Student: The target is a bacterial STAS/SEC14 domain-containing protein, and the site mixes greasy side chains with charged ones and exposed backbone. How does a minibinder cover the greasy parts without leaving polar groups stranded?

The target sequence is: MEKITIIDNEFVTMWYYPDKKIIHHLFHQFLYGQAFRDTLNAGLDIFKKYDAHKWLSDDRHNAALPKEDVDWAQTNWFPRVMNAGWKFWAVVMPEQVIGQMNMKRFVKNYSEQGLIVQVFGDAEAALTWLQSQ

The starting binder is: MTVEELLARFPTEEQRRKVARIIAMLRASGWSDEEIEDMLEEMLRLGPRRSVERVLRELERLEAQ

In silico complex, binder last:
């Protein structure tokens, strides 16, 4: 698929795939604080601009987030993406146990609100699944 | 289950001491008892020997930031 690079730095790469309207982020290493929040918000801006419904989170190389970032995501970012029309979430889980636990709580909460979530072992499988949705 | 009840479920005294440290670190960082209970339940599900060491190490790294 054709892709547009939204962000590309040593911590994160983010792409937009216009054909299927997919946002895809890949953390290369630990990102937290304002930079983490700015990255997720940039993806949300594109999500709203193109009326997207699909997001691929590749979090394998991120680490346990500080509590304030977890709380921000829960109370601010996730609700805004849901309100923007989020329907499909493909997740490549963090390697760290705390990250897995936090992600499982988000998955449970937003699945109960109707978000269709699937967990994958790699980003290629996740992207293929999102393309078929 | 309460935090204290979940702590007691860890099989060894060494693990329970480490989990007590984990609980203290999480409370100091602003985690609620409900959130801590969820984490302890998952640690038991994943296997206490592996999960206790990894979670403690992850929290120590986070505090070092």
């Amino acid at each position: 698929m054709e892709k547009i690079t939204i962000i590309d730095n040593e911590f994160v790469t983010m792409w937009y795939y216009p054909d299927k309207k997919i946002i895809h982020h890949l953390f290369h290493q630990f990102l937290y604080g304002q930079a983490f929040r700015d990255t997720l918000n940039a993806g949300l801006d594109i999500f709203k601009k193109y009326d997207a419904h699909k997001w691929l989170s590749d979090d394998r190389h991120n680490a346990a987030l500080p509590k304030e970032d977890v709380d921000w995501a829960q109370t601010n970012w996730f609700p805004r993406v849901m309100n923007a029309g989020w329907k499909f979430w493909a997740v490549v889980m963090p390697e760290q146990v705390i990250g897995q636990m936090n992600m499982k709580r988000f998955v449970k909460n937003y699945s109960e609100q109707g978000l269709i979530v699937q967990v994958f072992g790699d980003a290629e499988a996740a992207l293929t699944w999102l393309q078929s949705q | 289950m309460t935090v204290e009840e979940l702590l007691a479920r860890f099989p060894t005294e060494e693990q329970r001491r480490k989990v007590a440290r984990i609980i203290a670190m999480l409370r100091a960082s602003g985690w609620s008892d409900e959130e801590i209970e969820d984490m302890l339940e998952e640690m038991l599900r994943l296997g206490p020997r592996r999960s206790v060491e990894r979670v403690l190490r992850e929290l120590e790294r986070l505090e070092a930031q």

Tutor: That is the difficulty. A target helix presents nonpolar Val97, Ile98 and Met101 alongside Lys104 and Arg105, with Glu95 and Gln96 in the loop before it. All structures and outcomes here are computed, so experiments could tell a different story.

Student: What does E58Q do, in the binder's fourth helix?

Tutor: It is predicted to diminish binding sharply. Binder Glu58 lies against target Gln96, Val97 and Ile98 and hydrogen-bonds to the backbone of the latter two. With glutamine, no reliable bound arrangement emerges. Backbone NH groups at the start of a helix welcome a negative carboxylate, and a neutral amide is probably a poor substitute.

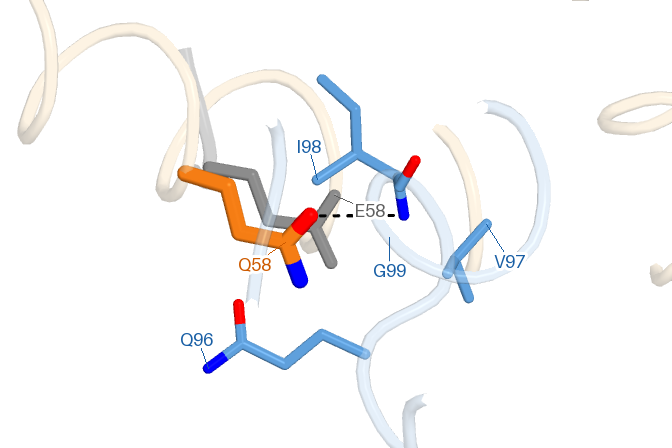
E58Q near target Gln96, Val97, Ile98 and Gly99, with the old side chain gray, the new one orange and target residues blue. Here and below, any dashes link polar atoms that lie close in one sampled model; only those that persist from model to model count as bonds in the text.

Student: And W31F, in a binder loop?

Tutor: Computed binding goes up, and this mutant becomes the running best. Tryptophan rested against target Lys67, whereas phenylalanine meets Met101, Asn102 and Arg105 as the binder shifts. Binder Glu35 trades its salt bridge with target Lys67 for one with Arg105. The smaller, wholly nonpolar ring seems to suit the helix surface.

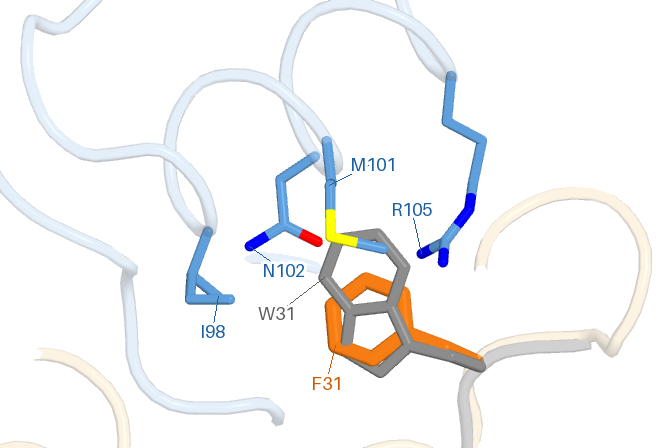
W31F with target Ile98, Met101, Asn102 and Arg105, the old binder overlaid on the new pose.

Student: What about F31N+E58S?

Tutor: Predicted binding is greatly reduced, and the binder finds no convincing placement. Asparagine gives up the ring that covered target Met101, and serine is short and uncharged where glutamate reached the target backbone. Either loss could be responsible.

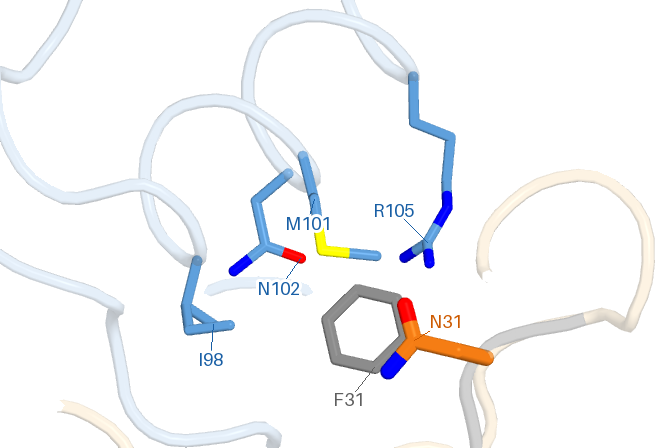
F31N with target Ile98, Met101, Asn102 and Arg105, the mutant overlaid on the earlier pose.

Student: How does V55G+L59M fare, in the fourth helix?

Tutor: The pair is expected to hurt badly. Binder Val55 touched target Val97 and Leu59 touched Ile98, but the mutant has no dependable docking position. Glycine removes nonpolar surface and can loosen a helix, though methionine may share the blame.

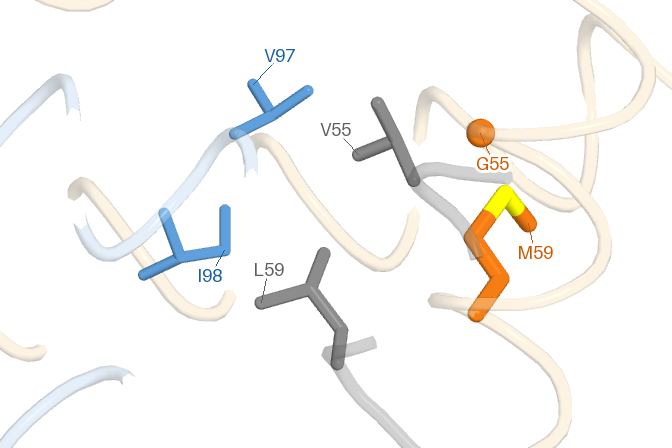
V55G+L59M with target Val97 and Ile98, the mutant overlaid on the earlier pose.

Student: What happens with F31M+E58I?

Tutor: Computed binding goes down. The binder settles differently, with its Met31 against target Asn76 and Arg80 and its Ile58 against Met82. Isoleucine's side chain cannot hydrogen-bond and methionine lacks the flat ring, so the original site plausibly loses its hold.

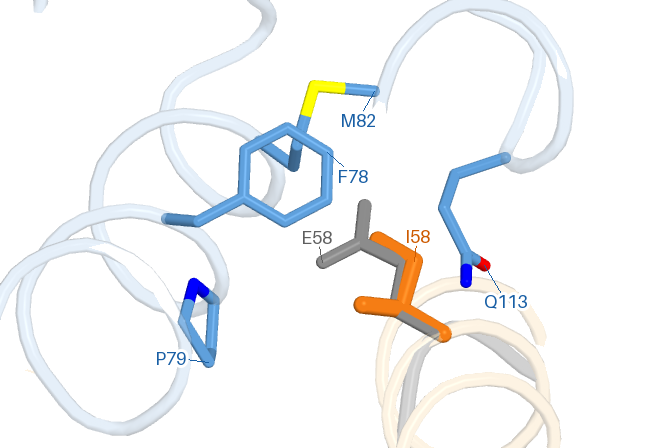
E58I with target Phe78, Pro79, Met82 and Gln113, the old binder overlaid on the new pose.

Student: And E35Q+E58L, spanning the third and fourth helices?

Tutor: That is predicted to diminish binding severely, leaving no trustworthy model of the complex. Gln35 lacks the charge for a salt bridge with target Arg105, and Leu58 cannot accept hydrogen bonds from the target backbone. Their effects cannot be separated here.

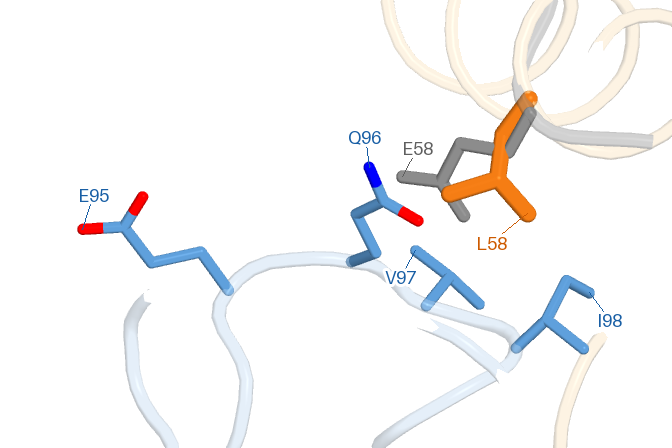
E58L with target Glu95, Gln96, Val97 and Ile98, the mutant overlaid on the earlier pose.

Student: What about E34D+L56F, in those same helices?

Tutor: Predicted binding is reduced. Neither position keeps lasting contact with the target, before or after, so the contacts offer no explanation. The binder's own fold may be affected.

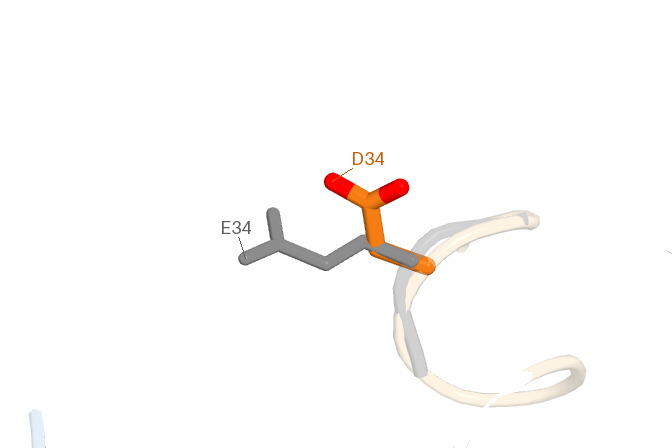
E34D, with no target residue near enough to draw.

Student: What comes of I36V+M39G, in the third helix?

Tutor: It is predicted to boost binding greatly, and becomes the running best. Binder residue 36 only grazes target Met101 either way. Met39 pressed against target Val97 and Met101, which glycine hardly reaches. Yet binder Met43 now meets Val97, Val55 reaches Ile98, and Glu58 adds a hydrogen bond to the Gly99 backbone, although Phe31 loses Asn102. Removing bulk may let the helices seat better, but neither mutation is seen alone.

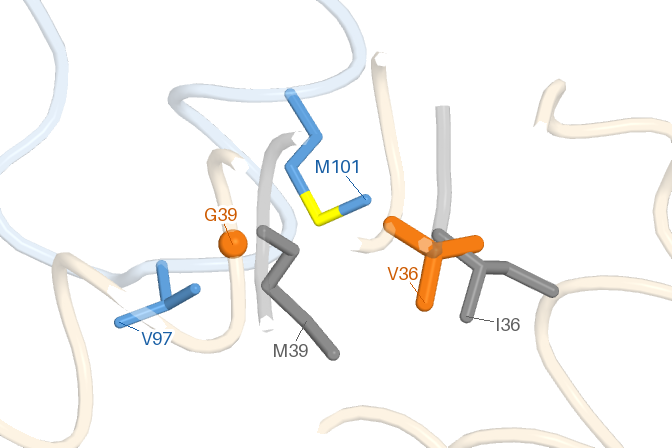
I36V+M39G with target Val97 and Met101.

Student: How about E35T+V55M?

Tutor: Computed binding falls. Threonine touches target Met101 in place of the salt bridge to Arg105. Methionine keeps valine's contacts with target Val97 and Ile98, but binder Glu58 loses its backbone hydrogen bonds. Added contacts from binder Phe31 and Glu42 apparently cannot make up for these polar losses.

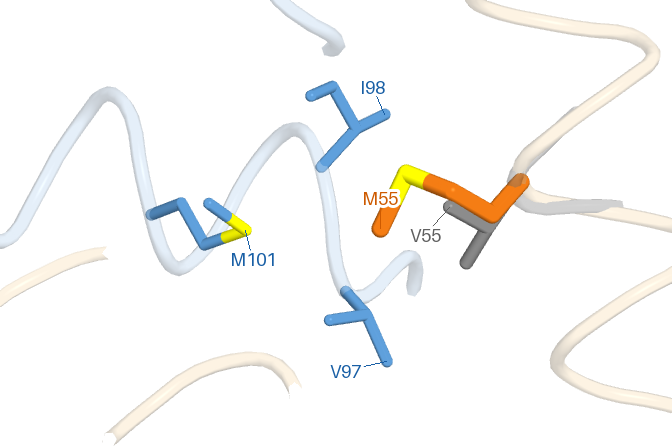
V55M with target Val97, Ile98 and Met101.

Student: And M43Y+L46Y, in the third helix?

Tutor: These are expected to hurt a great deal. Tyr43 keeps methionine's contact with target Val97 and hydrogen-bonds to Gln100, while Tyr46 loses leucine's faint touch on Val97. The binder shifts and gains contacts elsewhere, but its Glu35 salt bridge and Val55 contacts disappear. The rings may be too bulky for the earlier fit.

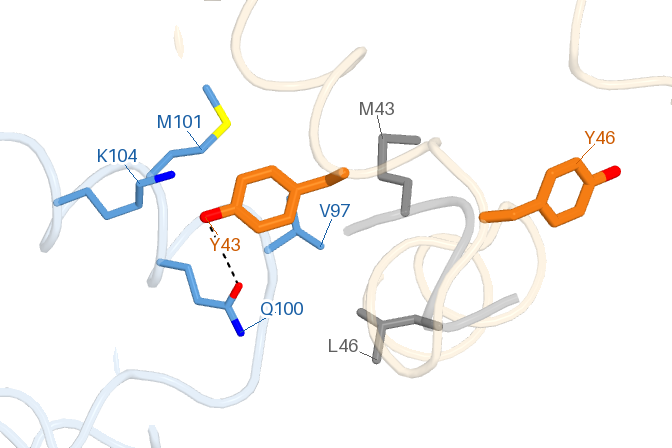
M43Y+L46Y with target Val97, Gln100, Met101 and Lys104.

Student: What does F31Y do?

Tutor: Predicted binding drops steeply. Tyrosine keeps target Met101 and hydrogen-bonds to Asn102, but leaves Arg105 for Lys67. In the shifted pose, binder Glu35 pairs with Lys67 near the like-charged target Asp71. Binder Leu26 loses Met101, Met43 loses Val97, and Glu58 loses its bond to Gly99. Accommodating the hydroxyl seems to cost more than its hydrogen bond returns.

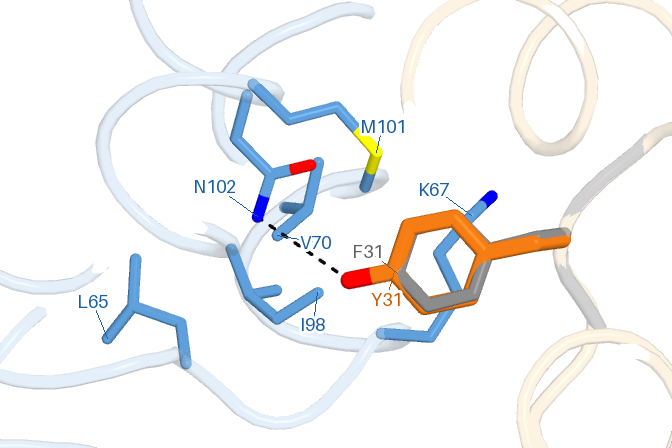
F31Y with target Leu65, Lys67, Val70, Ile98, Met101 and Asn102, the old binder overlaid on the new pose.

Student: What about L26F+L59K, in the second and fourth helices?

Tutor: Computed binding goes far down. Phe26 adds target Ile98 to leucine's contact with Met101, and Lys59 still lies against Ile98, but binder Glu58 loses its backbone hydrogen bonds. The larger ring might displace it, or the nearby positive charge might compete for its carboxylate.

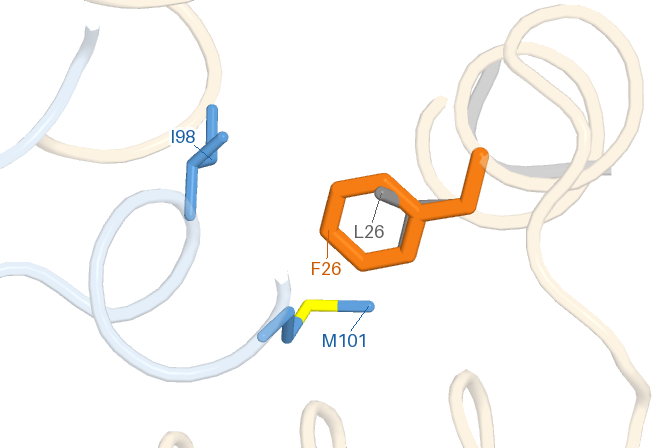
L26F+L59K with target Ile98 and Met101.

Student: And G39R?

Tutor: It is predicted to diminish binding strongly. Arginine contacts target Val97 and Met101 far more than glycine does and hydrogen-bonds to Gln100, but brings positive charge near Lys104. Although binder Asp38 and Glu42 gain salt bridges to that lysine, Met43 loses Val97, Val55 loses Ile98, and Glu58 loses its bond to Ile98. As with methionine, a long side chain here seems to obstruct the neighboring contacts.

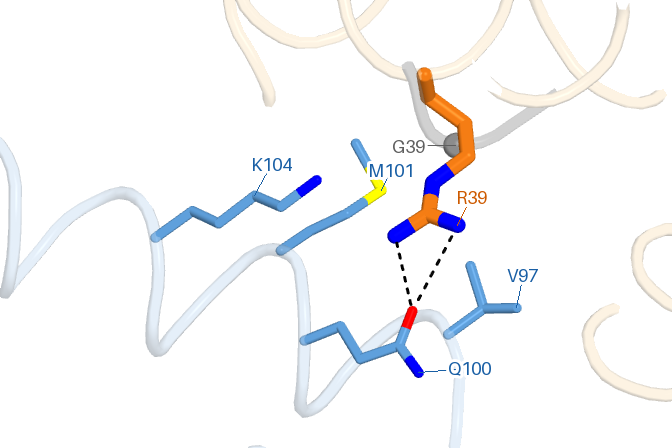
G39R with target Val97, Gln100, Met101 and Lys104.

Student: How does D33S+R50Q fare, in the third and fourth helices?

Tutor: Predicted binding is much reduced. Neither position engages the target consistently in either design, yet binder Glu58 loses its hydrogen bond to target Val97. The contacts do not reveal why.

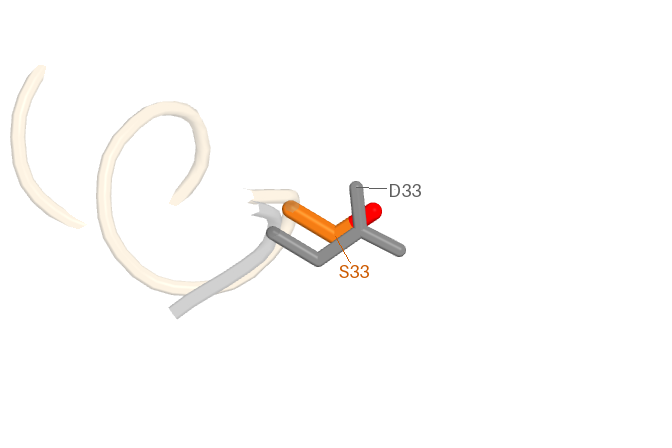
D33S, with no target residue near enough to draw.

Student: What about L46Q+R49E, also in those helices?

Tutor: This pair is expected to help, and is kept in the running best. Where leucine only brushed target Val97, Gln46 hydrogen-bonds to the backbone of target Glu95. Binder Glu35 also gains contact with Arg105, and Glu42 with Val97. Residue 49 stays clear of the target, so the new hydrogen bond is a tempting explanation, though the charge reversal could contribute.

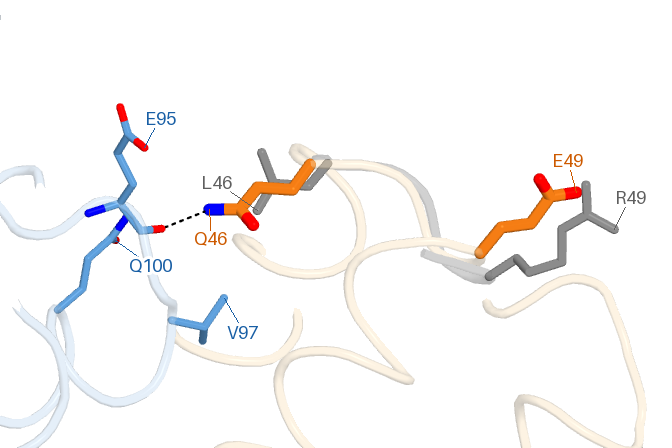
L46Q+R49E with target Glu95, Val97 and Gln100.

Student: And V55L?

Tutor: Computed binding goes down. Leucine keeps target Ile98 but loses Val97, and binder Glu58 again gives up its backbone hydrogen bonds, despite new contacts from binder Phe31 and Arg54. The same bonds vanished in the mutant carrying Met55, suggesting that longer side chains here push Glu58 out of position.

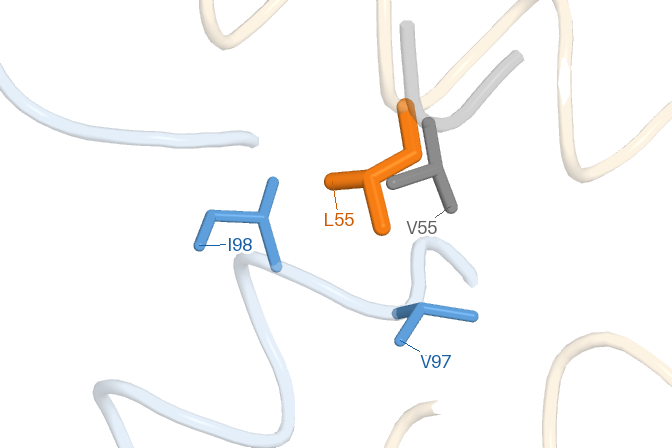
V55L with target Val97 and Ile98.

Student: Which design comes out best overall?

Tutor: The one carrying W31F+I36V+M39G+L46Q+R49E. Its predicted binding is greatly improved over the start, and its interface is modelled with confidence.

Its sequence is: MTVEELLARFPTEEQRRKVARIIAMLRASGFSDEEVEDGLEEMLRQGPERSVERVLRELERLEAQ

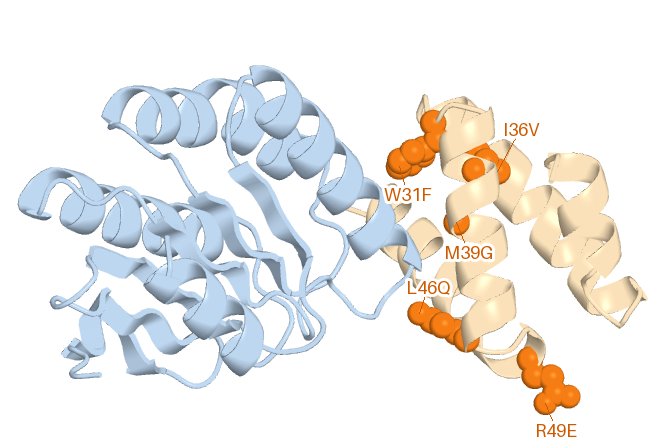
The final complex, with the target pale blue, the binder pale orange and side chains that differ from the start as orange spheres.

Student: So what does this target want from a binder?

Tutor: The predictions favor, above all, a glutamate at binder position 58 that hydrogen-bonds to the backbone of target Val97, Ile98 and Gly99. Around it they favor nonpolar side chains of the right size: binder Val55, Met43 and Leu59 over target Val97 and Ile98, and binder Leu26 and Phe31 over Met101. Glycine at 39 appears to leave room for that fit. At the edges, the favored design pairs binder Glu35 with target Arg105, Glu42 with Gln100, and Gln46 with the Glu95 backbone.

They disfavor a neutral residue at 58, tyrosine or tryptophan at 31, and longer side chains at 39 or 55. Even mutations away from the interface can carry a predicted cost, and extra contacts are a poor trade when they dislodge Glu58 from the target backbone.